# Reshaping a nanobody interface with a putative mitomycin resistance protein

The starting design is a nanobody (VHH) modelled against a largely helical patch of a putative mitomycin resistance protein from bacteria. All structures and outcomes here are computed predictions, not measurements.

Target: MNPSKVTRSQVRKLTDLPNIGKAVARDLNLIGISMPEQIAGRCPLEMYRDLCEMTDIIQDPCVIDVFMSVTSFMSGNDAQPWWHFTAERKRLLAGASRHRRARTEDA

Starting nanobody: QLQLVESGGGLVQAGGSLRLSCTASGSTYIMGWFRQGPGKEREFVAVIRVRKGIAYYVDSVKGRFTISRDNAKNTLYLQMNSLKSEDTAVYYCAALTLDDDSEFYWGKGTRVTVSS

The predicted pose of the binder on its target:
Amino acid sequence: MNPSKVTRSQVRKLTDLPNIGKAVARDLNLIGISMPEQIAGRCPLEMYRDLCEMTDIIQDPCVIDVFMSVTSFMSGNDAQPWWHFTAERKRLLAGASRHRRARTEDA
Amino acid sequence: QLQLVESGGGLVQAGGSLRLSCTASGSTYIMGWFRQGPGKEREFVAVIRVRKGIAYYVDSVKGRFTISRDNAKNTLYLQMNSLKSEDTAVYYCAALTLDDDSEFYWGKGTRVTVSS
């Protein structure tokens, strides 16, 4: 949902969260998250790593920004656009930068 | 296009068990189960990475449900134990393929009714 349209008291499903559309809601399901309450207290980097392992894809780093936005919101902060978190994400990754890995064939 | 066929639904008393099956017509890389209860939206239940066996569950079924796969039969299972009335739903098989991973493919569903 567009962060400007998010109303905390009306959040009931994943797509009611800031920056969460159908595609990211699917990604959250792939790591065992089906309800907004399950995001509270989660670590965005751990969620990102879990998603990469589950899919065998080095996901776009902006996915971390989106996860930061929803964990921040579930901790009580205002809803914000995901790109407000890009600077913090880049700082967290600065000491651990690596080349992206290609998807591994599993079938 | 990928086809998914579920079976194993039925009526069961609370505390009982059921095993759902889903056979896929082609190659998959992620498979899972979703469910839709009366008057509710479709919700995630469990997913599995086909070859690696990495699995995730919704909290409400952890310890009661086990997702598994028989790769030789191209068949997904959901073992449901200690069933509760809130588990009553239509259960849908879902899959992602490597060729087209933009959206889940869905089965038609199998009904599970848990009576008290």
């Amino acid at each position: 949902m567009n962060p400007s349209k998010v109303t905390r008291s009306q959040v009931r499903k994943l797509t009611d969260l800031p920056n969460i559309g159908k595609a990211v809601a699917r990604d959250l399901n792939l790591i065992g998250i089906s309800m907004p309450e399950q995001i509270a207290g989660r670590c965005p980097l751990e969620m990102y790593r879990d998603l990469c392992e589950m899919t065998d894809i080095i996901q776009d780093p902006c996915v971390i920004d989106v996860f930061m936005s929803v964990t921040s919101f579930m901790s009580g902060n205002d809803a914000q656009p995901w790109w407000h978190f890009t600077a913090e994400r880049k700082r967290l990754l600065a000491g651990a930068s690596r080349h992206r890995r290609a998807r591994t064939e599993d079938a | 296009q990928l086809q998914l066929v579920e079976s194993g639904g039925g009526l069961v008393q609370a505390g009982g068990s059921l095993r759902l099956s889903c056979t896929a017509s082609g190659s998959t890389y992620i498979m899972g189960w979703f469910r839709q209860g009366p008057g509710k939206e479709r919700e995630f239940v469990a997913v599995i990475r086909v070859r690696k066996g990495i699995a995730y569950y919704v909290d409400s079924v952890k310890g009661r449900f086990t997702i598994s796969r028989d790769n030789a039969k191209n068949t997904l299972y959901l073992q449901m134990n200690s069933l509760k009335s809130e588990d009553t739903a239509v259960y849908y098989c879902a899959a992602l393929t490597l060729d087209d991973d933009s959206e889940f493919y869905w089965g038609k569903g199998t009904r599970v009714t848990v009576s008290s």

Numbering is sequential along each chain rather than by an antibody scheme. Residues belong to the binder unless labelled as the target's.

At the centre, I30 and V47 rest against target L30 and M54, with Y29, I54 and Y56 covering neighbouring residues. R49 and K52 form salt bridges with target D56. Elsewhere, D101, S102 and F104 gather around target R26, F44 lies across target N29, G32 and S34, and E41 pairs with target K13. This design is the first template, meaning the best design so far, on which each trial builds.

## Trial 1: D101L and S102D

Both original residues make backbone hydrogen bonds to target R26. The predicted outcome, compared with the template, is a large loss. No reliable binding pose emerges, and this trial cannot separate the two substitutions.

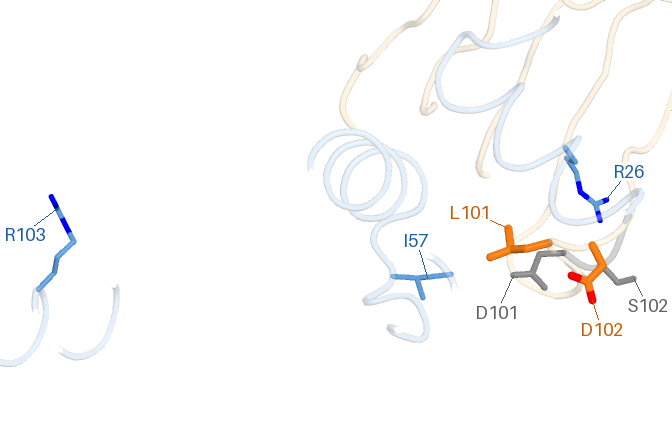
D101L and S102D near target R26, I57 and R103, with old side chains gray, new ones orange and target residues blue. The close-ups each come from a single predicted structure, whose polar contacts are dashed; a bond that most other predictions lack is treated as absent in the text.

## Trial 2: I48R

I48 only grazes target M54. If I48R is applied, binding is expected to stay flat. Arginine grazes the same residue, and the salt bridge from R49 to target D56 disappears at little apparent cost. The template is unchanged.

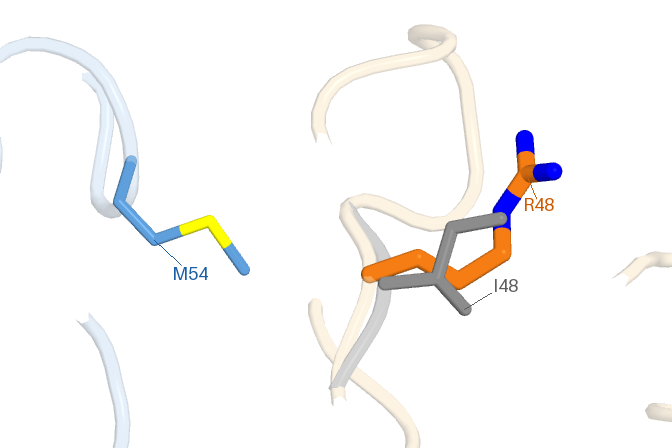
I48R beside target M54.

## Trial 3: F104E

The F104 ring lies against target R26 and L30. Given F104E, predicted binding drops sharply, and the complex cannot be placed with confidence. Glutamate could in principle pair with arginine, but the ring's broad surface probably matters more.

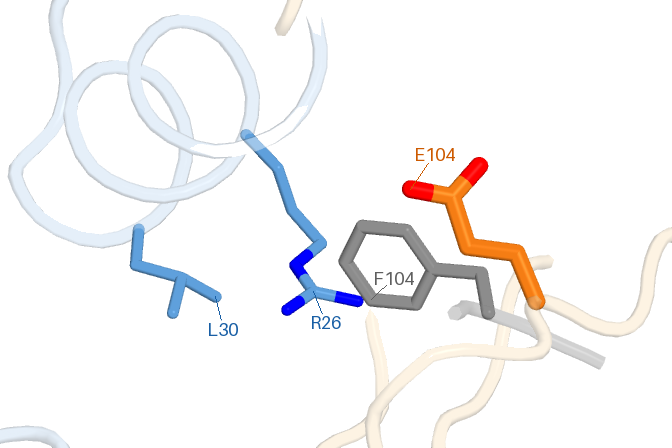
F104E with target R26 and L30.

## Trial 4: D101L

D101, whose backbone bonds to target R26, now changes alone. The computed outcome is a loss, with an uncertain pose that leaves the cause unclear. The loss is milder than in trial 1, suggesting that S102D adds harm there.

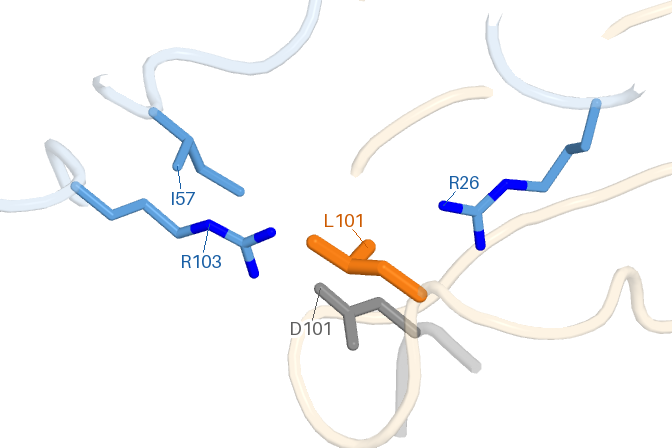
D101L, overlaid on the template's pose, with target R26, I57 and R103.

## Trial 5: Y29Q

Y29 leans on target T55. With glutamine here, binding is predicted to go down steeply. No dependable pose results; a flexible polar chain may be a poor replacement for a flat ring.

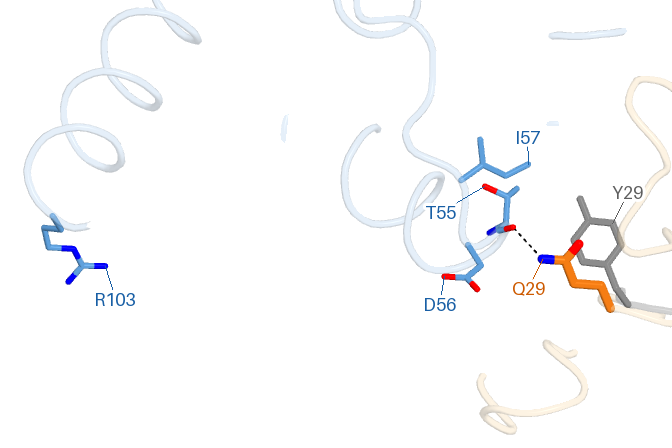
Y29Q with target T55, D56, I57 and R103.

## Trial 6: S27F

S27 has no consistent contact with the target. Given S27F, modelled binding drops a long way, and the placement becomes uncertain. Contacts do not explain this, though a bulky ring might disturb the loop carrying Y29 and I30.

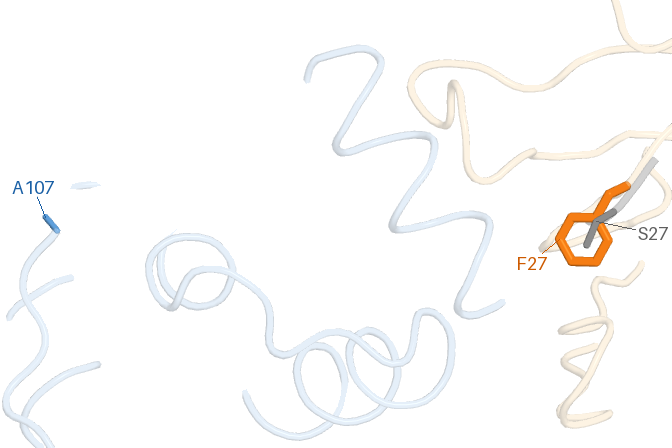
S27F with target A107.

## Trial 7: V47M and D101Q

V47 sits against target L30 and M54, while the D101 backbone bonds to target R26. The predicted result is a large loss, without a trustworthy pose. Methionine may crowd the hydrophobic centre, but either substitution could be responsible.

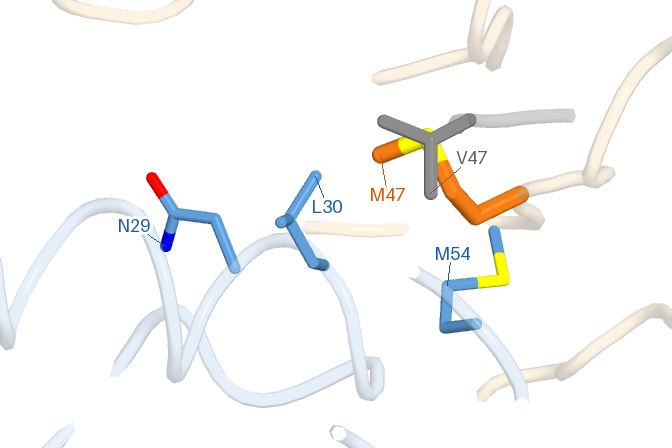
V47M with target N29, L30 and M54.

## Trial 8: I30T

I30 nestles among target L30, M54 and T55. If threonine replaces it, binding is expected to fall heavily. The nanobody finds no convincing position, plausibly because a smaller, more polar side chain covers this greasy patch poorly.

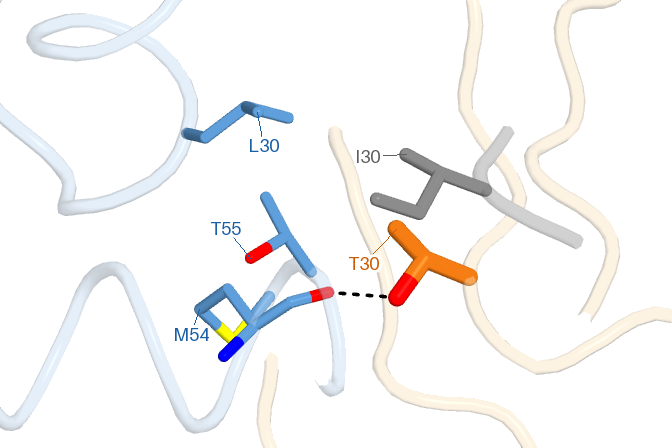
I30T with target L30, M54 and T55.

## Trial 9: R49N

R49 rests on target M54, hydrogen-bonds to its backbone and forms a salt bridge with target D56. Given R49N, predicted binding rises greatly.

Asparagine keeps both interactions with target M54 but gives up the salt bridge. Y29 gains a hydrogen bond to the backbone of target T55, while K52 gains one to the backbone of target E53 and settles against target D56. I30 loses touch with target M54. The shorter side chain probably lets its neighbours approach the target backbone more closely. R49N joins the template.

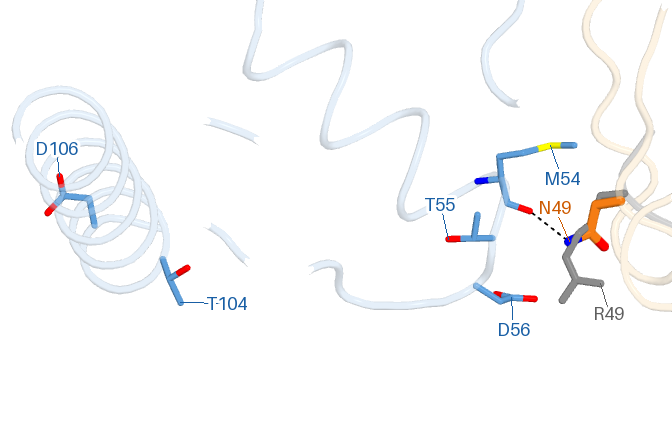
R49N with target M54, T55, D56, T104 and D106.

## Trial 10: D100N and S102T

D100 has no lasting target contact, and S102 makes a backbone hydrogen bond to target R26. Against the new template, the computed outcome is a wash. N100 stays free and T102 keeps the bond, as suits a conservative change. Neither is carried forward.

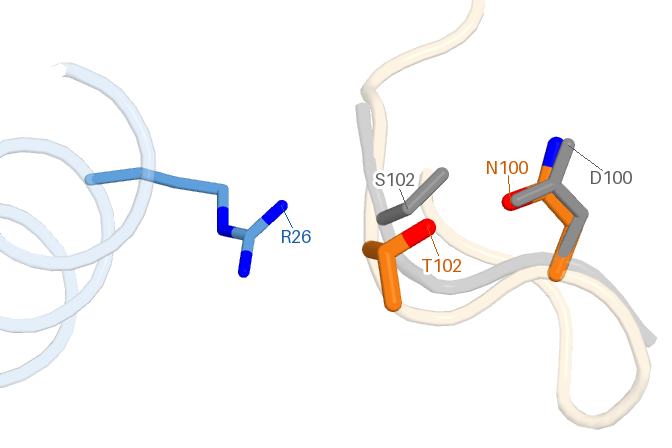
S102T and D100N with target R26.

## Trial 11: I54K

I54 presses against target E53 and M54. If I54K is applied, binding is predicted to go down. Lysine keeps only the contact with target M54, despite the opposite charge on target E53. Compact hydrophobic packing seems more useful here than charge.

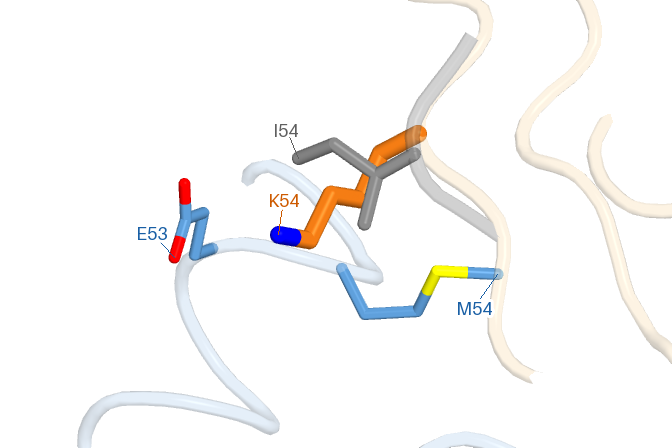
I54K with target E53 and M54.

## Trial 12: V47Y and K52R

V47 touches target L30 and M54; K52 bonds to the backbone of target E53 and pairs with target D56. Given both substitutions, modelled binding drops sharply, leaving no credible pose. Crowding at position 47 would fit trial 7 too, but neither trial isolates it.

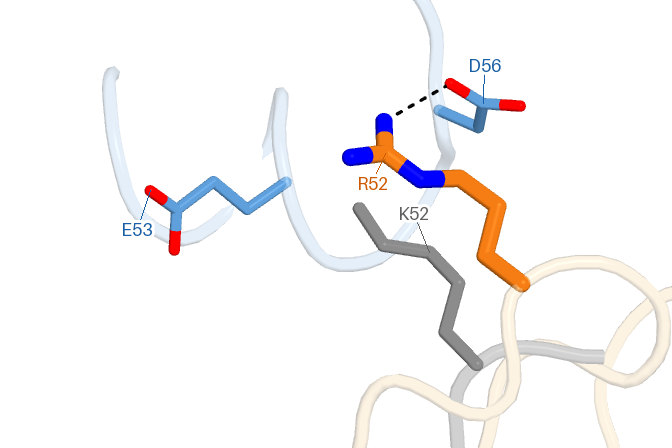
K52R with target E53 and D56.

## Trial 13: Y29H and I54N

Y29 lies on target T55 and bonds to its backbone, while I54 covers target E53 and M54. The predicted outcome is a loss. H29 preserves tyrosine's contacts and N49 gains a hydrogen bond to target D56, but N54 only brushes its partners. Weaker packing at position 54 is the likelier cause.

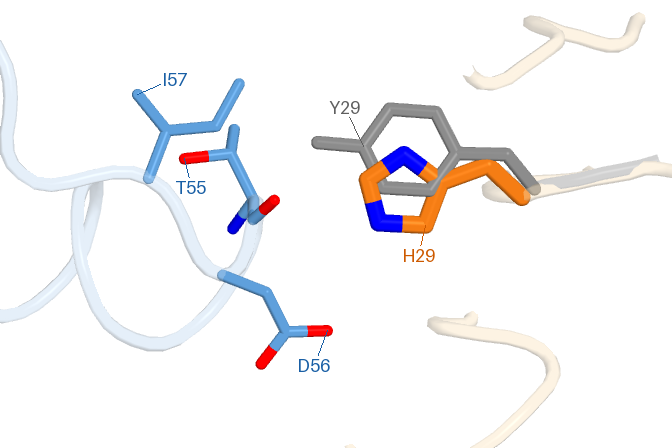
Y29H with target T55, D56 and I57.

## Trial 14: Y29E and I54N

The same residues change, Y29 on target T55 and I54 on target E53 and M54. With this pair, binding is expected to go down.

The pose shifts. E29 leaves target T55 and merely skims target R26, while I30 and F44 lose some packing. N54 touches target M54 and hydrogen-bonds to target D56 and the target E53 backbone, and Y56 reaches target R42 and D50. These new contacts apparently fail to repay the lost ones.

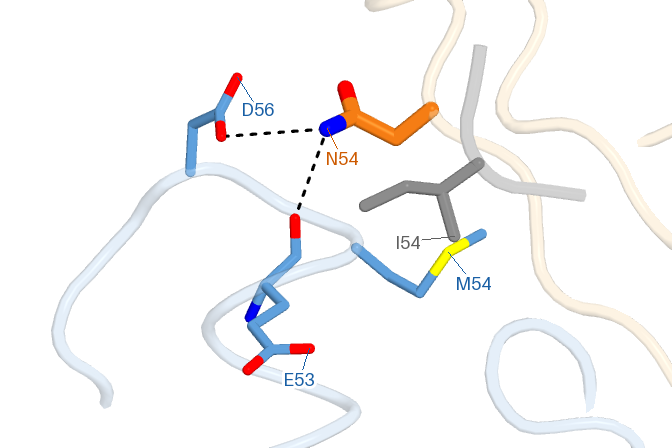
I54N with target E53, M54 and D56.

## Trial 15: R51K

In the current template, R51 forms a salt bridge with target D56. Given R51K, predicted binding stays level. Lysine makes no stable contact, so the bridge looks dispensable, perhaps because K52 also pairs with that aspartate. The template keeps R51.

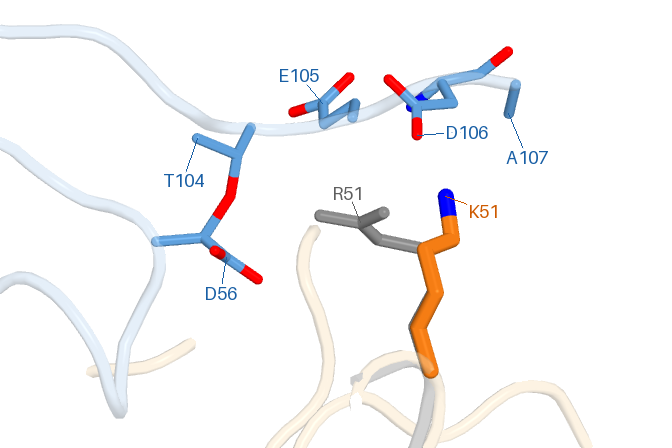
R51K with target D56, T104, E105, D106 and A107.

## Trial 16: I48D

I48 makes only glancing contact with target M54. The computed outcome for I48D is a large loss. That contact persists, R51 loses its bridge, and I30 and K52 gain packing on target M54 and E53 respectively. These changes hardly explain the result. Since arginine is tolerated in trial 2, a short, negatively charged side chain may specifically unsettle this framework strand.

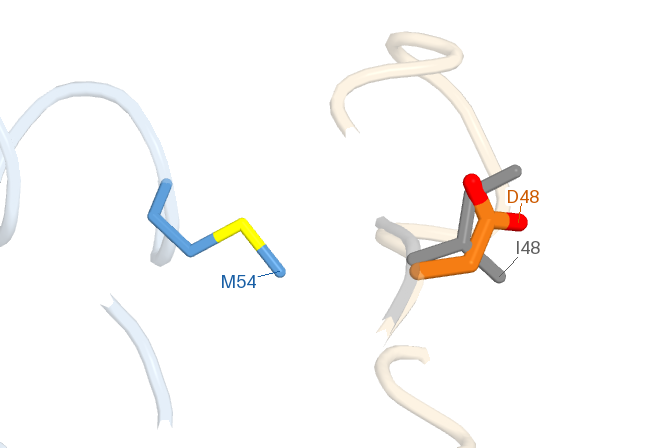
I48D beside target M54.

## Trial 17: Y29H and L98K

Y29 engages target T55 through packing and a hydrogen bond, whereas L98 has no regular target partner. If both substitutions are applied, binding is predicted to go up.

H29 retains both interactions and adds a hydrogen bond to target D56. N49 also bonds to that aspartate, and I30 regains target M54. Histidine plausibly helps by combining a ring with well-placed polar atoms. K98 makes no steady contact, though an indirect contribution cannot be excluded. Both substitutions join the template.

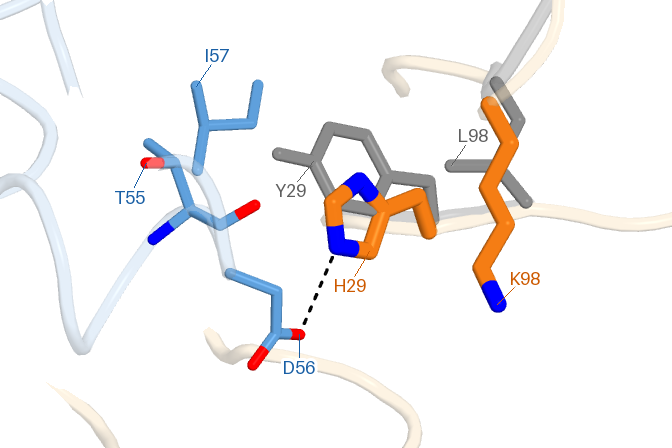
Y29H and L98K with target T55, D56 and I57.

## Trial 18: F104D

F104 now rests on target R26 alone. Given F104D, modelled binding drops. Aspartate scarcely reaches the arginine, and S102 loses its backbone bond to it. As in trial 3, an acid seems unable to replace the ring, which may hold target R26 in position.

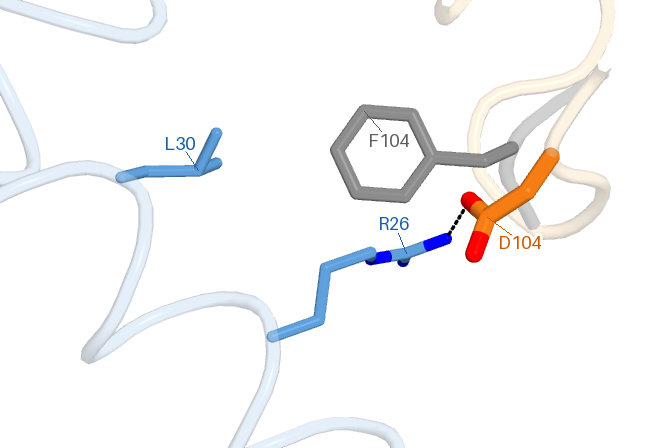
F104D with target R26 and L30.

## Trial 19: D101L and E103K

The D101 backbone bonds to target R26, which E103 touches lightly. The predicted outcome is a wash. L101 trades the bond for packing against target I57, and K103 remains marginal. That packing may compensate, but the contrast with trial 4 could reflect either E103K or the newer template. Neither substitution is kept.

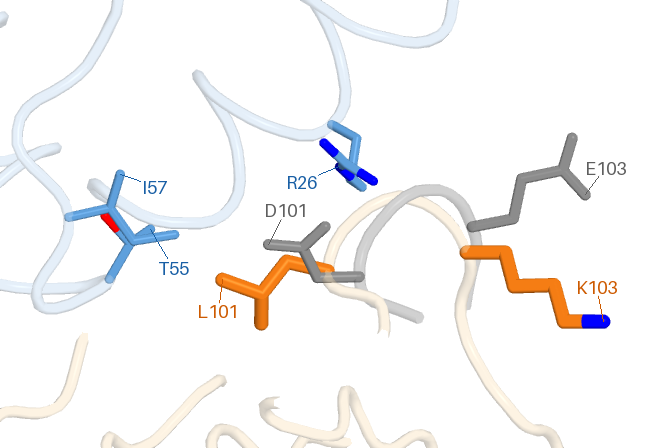
D101L and E103K with target R26, T55 and I57.

## The resulting design

The best design comes from trial 17 and carries Y29H, R49N and L98K. It is predicted to bind far better than the start, with a confidently modelled interface.

Final nanobody: QLQLVESGGGLVQAGGSLRLSCTASGSTHIMGWFRQGPGKEREFVAVINVRKGIAYYVDSVKGRFTISRDNAKNTLYLQMNSLKSEDTAVYYCAALTKDDDSEFYWGKGTRVTVSS

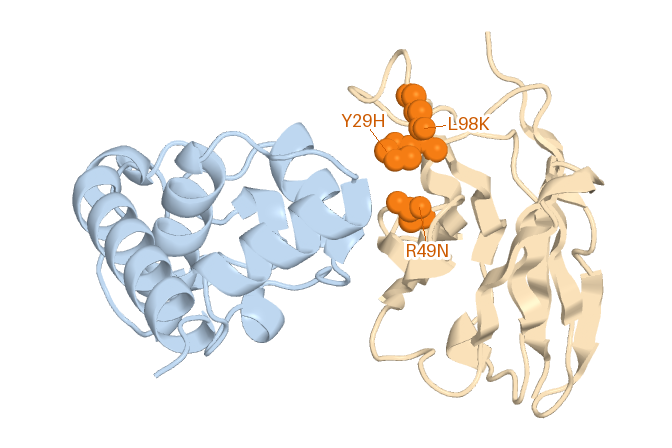
The final complex, with the target pale blue, the binder pale orange and side chains that differ from the start as orange spheres.

## What this target wants

The predictions favor compact hydrophobic side chains at positions 30, 47 and 54, covering target L30, M54 and their neighbours. F44, Y56 and E41 extend the interface, although no trial tests them.

Along target E53 to D56, they favor hydrogen bonds to the backbone and the aspartate: a hydrogen-bonding ring such as histidine at 29, asparagine rather than arginine at 49, and the retained lysine at 52. Salt bridges from 49 and 51 appear optional. At target R26, they favor an aromatic ring at 104, supported by backbone bonds from 101 and 102.

The predictions disfavor acids at 48 and 104, polar replacements at 30 and 54, loss of the ring at 29, and phenylalanine at 27. Larger residues at 47 and aspartate at 102 also look risky, though both appear only in paired substitutions.